A nanobody against a Pseudomonadota transporter

The starting design was a nanobody that sat against a largely helical patch of a transporter from Pseudomonadota, touching it with all three CDR loops and one face of its framework. Every structure here was computed, and every effect rests on a model's rating of the predicted interface, with nothing measured.

The target, possibly a single domain of the transporter: MSTPETPPPAPPASKPTQPRNPLHGVTLEAMVVGLADYFGWDELGQQIPIRCFQIDPSVGSSLKFLRKTPWAREKVESLYLFMLRDQRRNAQD

The starting nanobody: QVQLVESGGGLVQAGGSLRLSCAASGSTSSIKYRGWYRQAPGKQRELVAAIGRDEPPYYADSVKGRFTLSRDNAKNTVYLQMNSLKPEDTAVYYCNVLASGDYWGQGTQVTVSS

The predicted pose of the binder on its target:
Amino acid sequence: MSTPETPPPAPPASKPTQPRNPLHGVTLEAMVVGLADYFGWDELGQQIPIRCFQIDPSVGSSLKFLRKTPWAREKVESLYLFMLRDQRRNAQD
Amino acid sequence: QVQLVESGGGLVQAGGSLRLSCAASGSTSSIKYRGWYRQAPGKQRELVAAIGRDEPPYYADSVKGRFTLSRDNAKNTVYLQMNSLKPEDTAVYYCNVLASGDYWGQGTQVTVSS
Repeated sequence: MSTPETPPPAPPASKPTQPRNPLHGVTLEAMVVGLADYFGWDELGQQIPIRCFQIDPSVGSSLKFLRKTPWAREKVESLYLFMLRDQRRNAQD
Repeated sequence: QVQLVESGGGLVQAGGSLRLSCAASGSTSSIKYRGWYRQAPGKQRELVAAIGRDEPPYYADSVKGRFTLSRDNAKNTVYLQMNSLKPEDTAVYYCNVLASGDYWGQGTQVTVSS
């Protein structure tokens, strides 16, 4: 008997902090490199379940898809912001 | 906050059709993205269909020509019309909305029998 599957973990909703854009000056490439380094490609493809992160992933092939796909860039940006908050929590002092 | 209610799943024979619905409520005015994902037992969750604000719908290759994503903005609802269903389409289907945050539905089971 299989156990019920839980939904994948969703990143927490970003709180509206309007004075500054934390992504100011961060290129799409930097976000993809950062996510791949932090999560690894396997976990990244679980967090954002799109082909460019699941099938033969690389920074180059991912950028090719992401540059033409605005909704996918929005998902990447959202996860990148989550990563930044997760890094702060894990570094707790 | 956005809340999502999925419906329309169930058991259907191969070749049949189902229509999934995902109704969003709460702070829906900032929705940037709506999509459907699926996860079969023992497999990784995968994208099925997605739609941004001003883009045509995107479909996974495995469902192109069989599935149609549509939206009713007055009801804050997206639909996934699934035609010509195959046993390989058996999965839990999840609605996903990106707005001020990334929101997921609870999932609805779709089972396609041969």

Residues are numbered sequentially along each chain, without an antibody numbering scheme. In the framework, the nanobody's Y37, R45 and L47 gathered around P49 in a target loop. L47 made a backbone-to-backbone hydrogen bond with that proline and leaned on the target's I50 and W71, while Q44 and R45 met the target's Q54.

From CDR2, A50 and Y58 lay against the target's W71, with Y58 also reaching F65. The nanobody's E55 touched P70 and hydrogen-bonded to the W71 backbone, and its R53 formed a salt bridge with E74. Y33 of CDR1 spanned the target's W71 and K75, and CDR3 brought N96, L98 and D102 to that same lysine. Each mutant was built on, and compared with, the best design up to that point, called the template.

Mutant 1. The replacement T28→S left the nanobody about as likely to bind as the template, by the model. Position 28 lies in CDR1, and neither threonine nor serine kept up any contact with the target. Removing a methyl group away from the interface apparently mattered little, and the starting design remained the template.

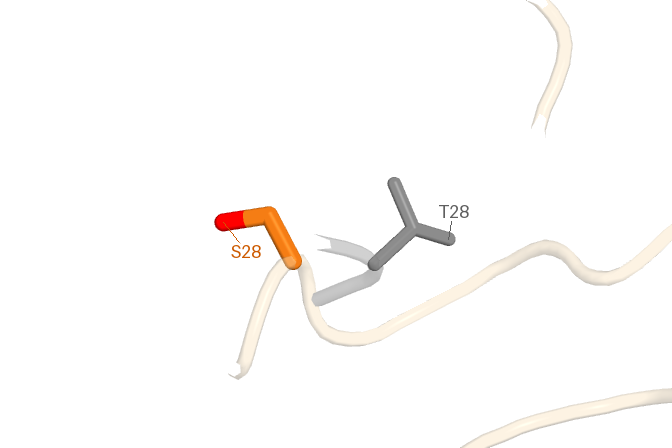
T28→S, with no target residue near enough to draw; in the close-ups the old side chain is gray, the new one orange and target residues blue. Dashes in these pictures mark polar contacts in a single prediction; only those that persist from model to model count as bonds in the text.

Mutant 2. With L98→V, the model judged binding far less likely. The CDR3 leucine had rested against the target's E74, K75 and S78, and the valine mutant could not be placed with confidence. Valine branches right beside the backbone, so it may have crowded its neighbors or constrained the loop in a way leucine did not. The template kept L98.

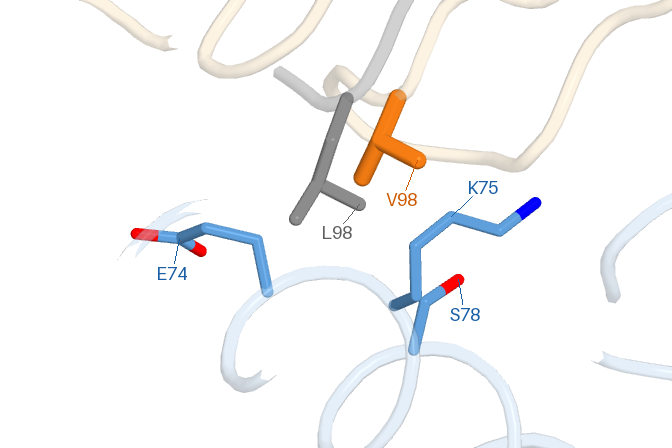
L98→V beside the target's E74, K75 and S78.

Mutant 3. R53→T and D102→N together made the design much less likely to bind, according to the model. R53 in CDR2 had paired with the target's E74, and D102 in CDR3 with its K75. Both replacements were neutral, so neither salt bridge could survive, and no reliable pose emerged. This mutant alone could not say which change mattered, and neither was kept.

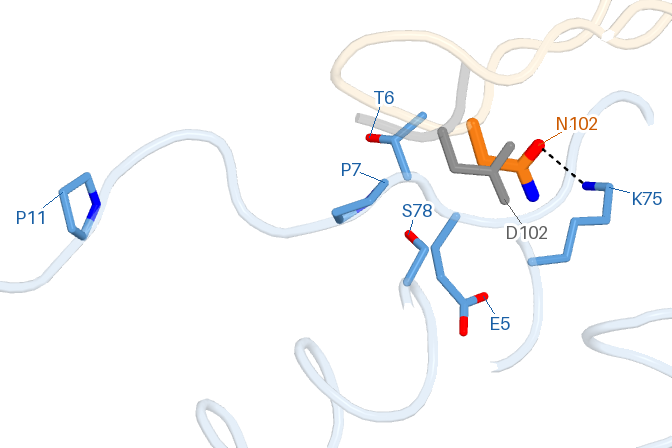
D102→N, with the target's K75, S78 and residues near its N-terminus.

Mutant 4. G52→S came with Y58→R, and the predicted likelihood of binding fell steeply. Both sit in CDR2, where G52 had only grazed the target's W71 and Y58 had lain against F65 and W71. Serine added a side chain in what may be a tight spot, and arginine put a flexible, charged group where a ring had met other rings. Either could explain why the model no longer settled on a pose. The template was unchanged.

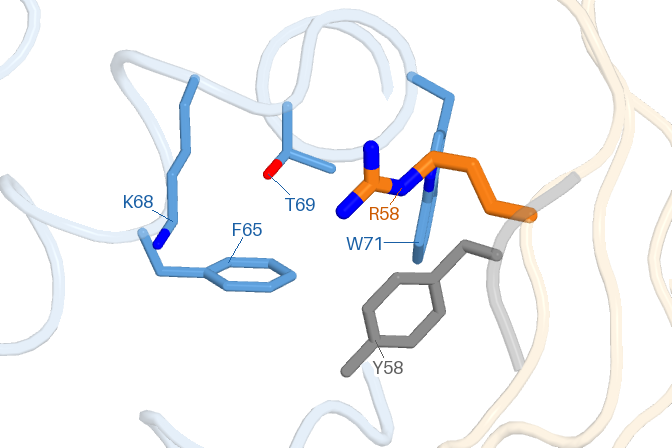
Y58→R among the target's F65, K68, T69 and W71.

Mutant 5. D102→V, on its own, was far less likely to bind in the model's estimate. The aspartate had offered a negative charge to the target's K75, whereas valine offers neither a charge nor a hydrogen-bonding group. The pose became uncertain, plausibly because the lysine had lost its partner. D102 stayed.

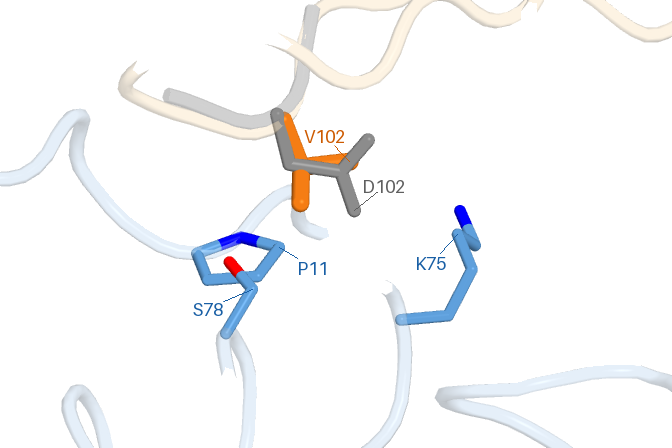
D102→V laid onto the template's pose, near the target's P11, K75 and S78.

Mutant 6. The model rated the combination of Y33→H and Y58→R much less likely to bind. These tyrosines, in CDR1 and CDR2, had both touched the target's W71, with Y33 also covering K75 and Y58 covering F65. A smaller, more polar histidine and a charged arginine probably made a poorer match for that aromatic surface, though no dependable pose was left to inspect. Y58→R had now appeared in two large losses, but never alone, so its share was unknown. Both tyrosines were retained.

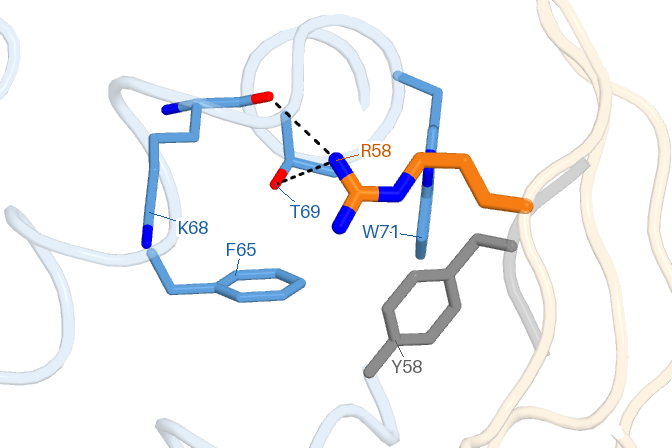
Y58→R with the target's F65, K68, T69 and W71.

Mutant 7. Next came Y33→F with D102→F, a pair that the model found far less likely to bind. The first replacement preserved the ring that had lain on the target's W71 and K75, removing only its hydroxyl. The second put a bulky, uncharged ring in place of K75's salt-bridge partner. The placement became unreliable, and the earlier valine result made position 102 the stronger suspect, without clearing Y33→F. Neither went forward.

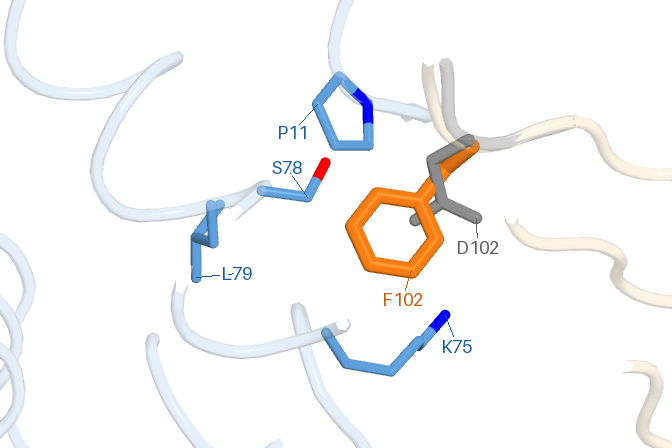
D102→F laid onto the template's pose, with the target's K75, S78 and L79.

Mutant 8. D102→N was then tested alone, and binding became much less likely, by the model. Asparagine is nearly the same size and shape as aspartate and can still form hydrogen bonds, yet the model lost its confidence in the pose. With valine faring similarly, the natural inference was that the target's K75 needed the negative charge itself. This replacement could also have accounted for mutant 3, leaving R53→T unjudged. The starting design was still the template.

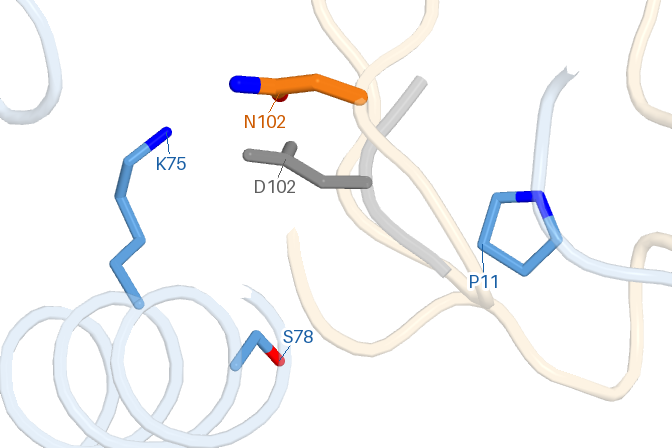
D102→N facing the target's P11, K75 and S78.

Mutant 9. R34→M made the nanobody more likely to bind, by the model. Neither arginine nor methionine at this CDR1 position held a steady contact with the target, so direct contacts did not explain the gain. The pose shifted, however, and R53 lost its salt bridge to the target's E74, which in the new arrangement paired with the nanobody's K32. An uncharged methionine may have settled better within the nanobody and altered how CDR1 was presented. This mutant became the template.

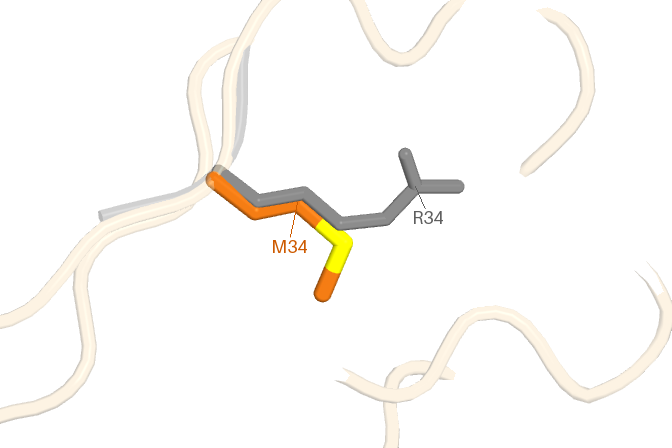
R34→M, with no target residue close enough to be drawn.

Mutant 10. Against the new template, Y33→K with E55→D was predicted to be far less likely to bind. Y33 had covered the target's W71 and K75, while E55 of CDR2 had touched P70 and W71 and hydrogen-bonded to the W71 backbone. Lysine brought a positive charge toward K75, and aspartate, one carbon shorter than glutamate, may have fallen short of the backbone. The model found no convincing arrangement, the two effects could not be separated, and both replacements were dropped.

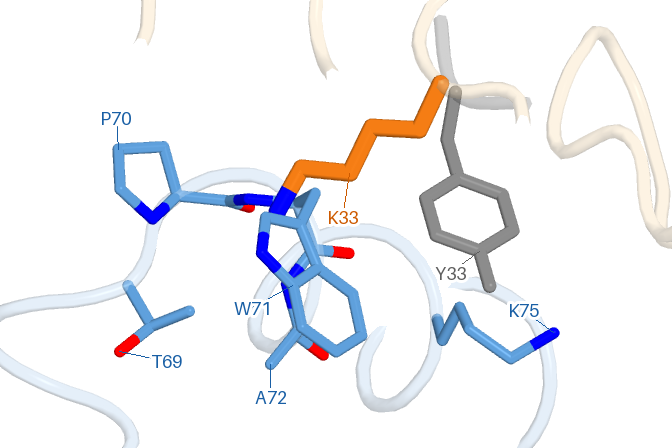
Y33→K laid onto the template's pose, near the target's P70, W71 and K75.

Mutant 11. For K32→I combined with N96→V, the modelled chance of binding dropped sharply. K32 in CDR1 had formed the salt bridge with the target's E74, and N96 in CDR3 had hydrogen-bonded to K75. Hydrocarbon side chains can do neither job, and the complex was no longer well defined. Leaving charged target residues without these polar partners was a reasonable explanation, though either replacement might have sufficed. The template stood.

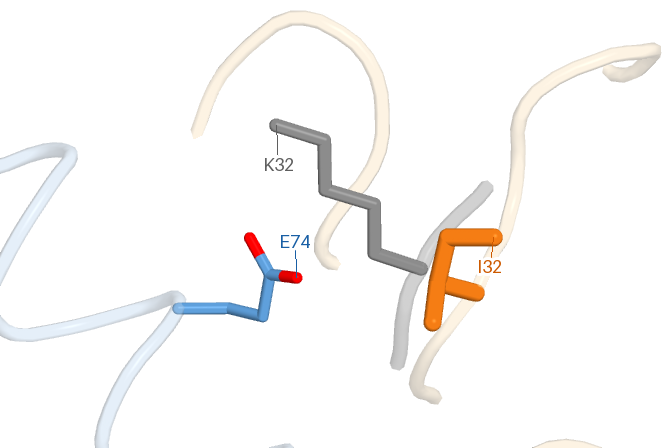
K32→I laid onto the template's pose, beside the target's E74.

Mutant 12. S30→L and D102→N gave a design much less likely to bind, as the model saw it. S30 in CDR1 had made no lasting contact with the target, whereas D102 still paired with K75. The pose could not be trusted, just as when D102→N was made alone in the starting design. The missing charge was therefore the probable cause, and little was learned about leucine at position 30. Neither replacement was adopted.

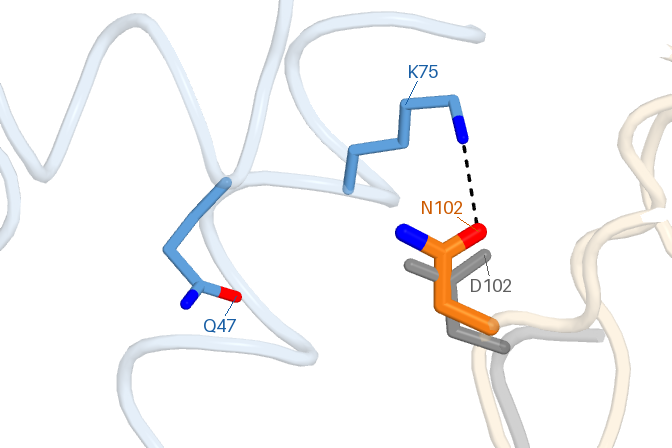
D102→N with the target's Q47 and K75.

Mutant 13. The single replacement G52→V left the nanobody far less likely to bind in the prediction. The CDR2 glycine had only brushed the target's W71, yet with valine the model could not seat the nanobody reliably. Glycine may have been valuable for the room it left, or for backbone angles that other residues adopt poorly. Either reading also fitted the serine in mutant 4. The template kept its glycine.

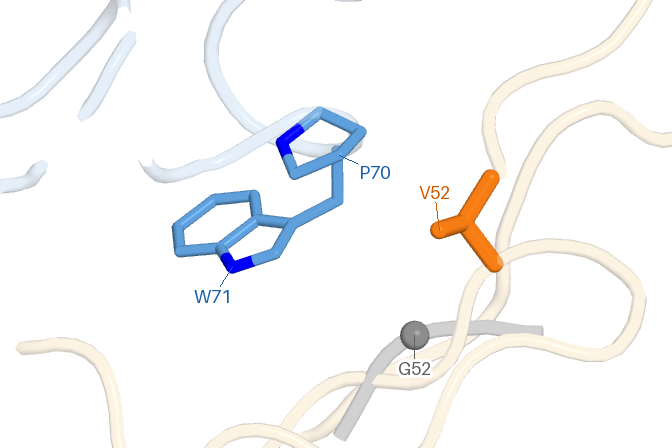
G52→V next to the target's P70 and W71.

Mutant 14. After Y58→F, the model considered binding neither more nor less likely to any clear degree. Phenylalanine lay against the target's F65 and W71 just as tyrosine had. The ring thus seemed to supply the useful contact, with the hydroxyl adding little. With no clear gain, the template retained Y58.

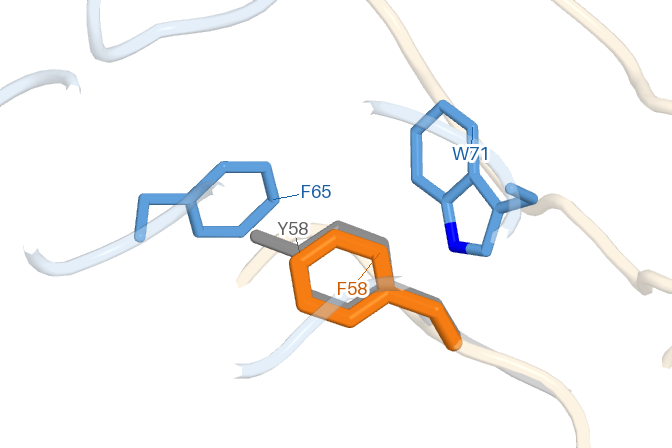
Y58→F against the target's F65 and W71.

Mutant 15. Pairing G52→Y with N96→L made binding much less likely, by the model. Tyrosine put a large ring where glycine had just skimmed the target's W71, and leucine removed the amide that had hydrogen-bonded to K75. No credible pose remained. The result matched the other losses involving position 52, so it could not show independently that N96 was needed. Both replacements were set aside.

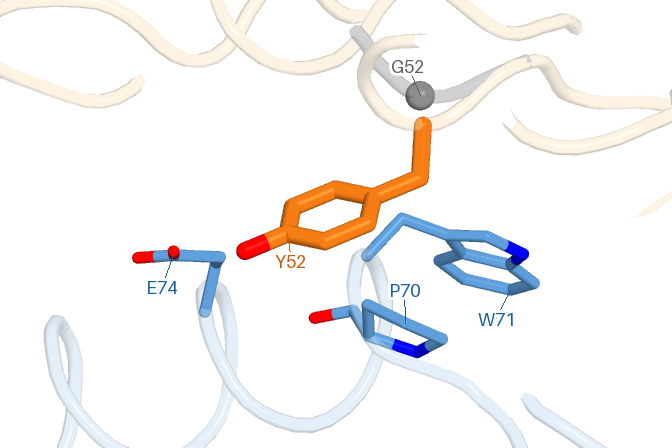
G52→Y laid onto the template's pose, with the target's P70, W71 and E74.

Mutant 16. With D54→N and L98→G, the design was more likely to bind, by the model. Position 54 in CDR2 had no steady target contact before or after. In CDR3, glycine gave up the leucine's contacts with the target's E74 and K75. Elsewhere the nanobody's Y33 gained contact with E74, and its L47 lost touch with I50. Glycine may have freed the loop or made room for Y33, which would fit with the poor showing of the more constraining valine on the earlier template. Removing the charge at position 54 may instead have helped, and neither replacement could be credited alone. Both were carried forward.

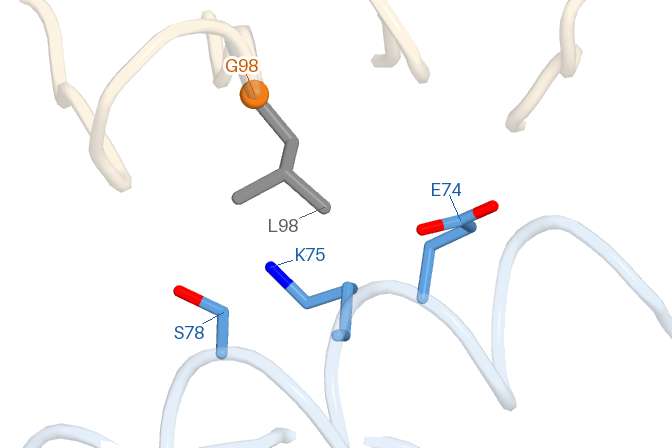
L98→G near the target's E74, K75 and S78.

Mutant 16 was the best design overall. It carried R34→M, D54→N and L98→G, had a confidently predicted interface, and was far more likely to bind than the starting design, by the model.

The final nanobody: QVQLVESGGGLVQAGGSLRLSCAASGSTSSIKYMGWYRQAPGKQRELVAAIGRNEPPYYADSVKGRFTLSRDNAKNTVYLQMNSLKPEDTAVYYCNVGASGDYWGQGTQVTVSS

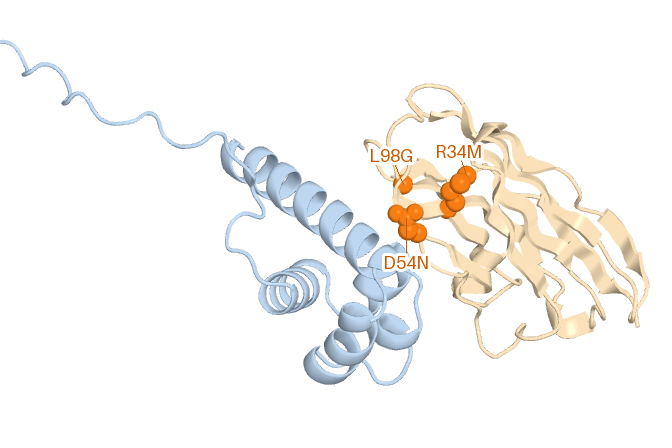
The final complex, with the target pale blue, the nanobody pale orange and the side chains that differ from the start as orange spheres.

What the predictions favored most clearly was a negative charge facing the target's K75. The nanobody's D102 supplied it, and every mutant with an uncharged residue there fared far worse. N96 added a hydrogen bond to that lysine, while Y33 covered K75 and E74 and K32 lay against E74. Those three positions were changed only in pairs, so the case for keeping their amide, ring and long basic side chain was less certain.

Around the target's F65, P70 and W71, the predictions favored an aromatic ring at nanobody position 58, either tyrosine or phenylalanine, and glycine at 52, with E55 reaching the W71 backbone. A50 and the framework contacts were never varied: in the final model, Y37, R45, L47 and W104 surrounded the target's P49, and Q44 and R45 hydrogen-bonded to Q54.

The changes to avoid, on these predictions, were neutralizing position 102, adding a side chain at 52 and placing valine at 98. The favored design preserved the charged and aromatic core of the interface, with methionine at 34, asparagine at 54 and glycine at 98, none of which held a steady contact with the target.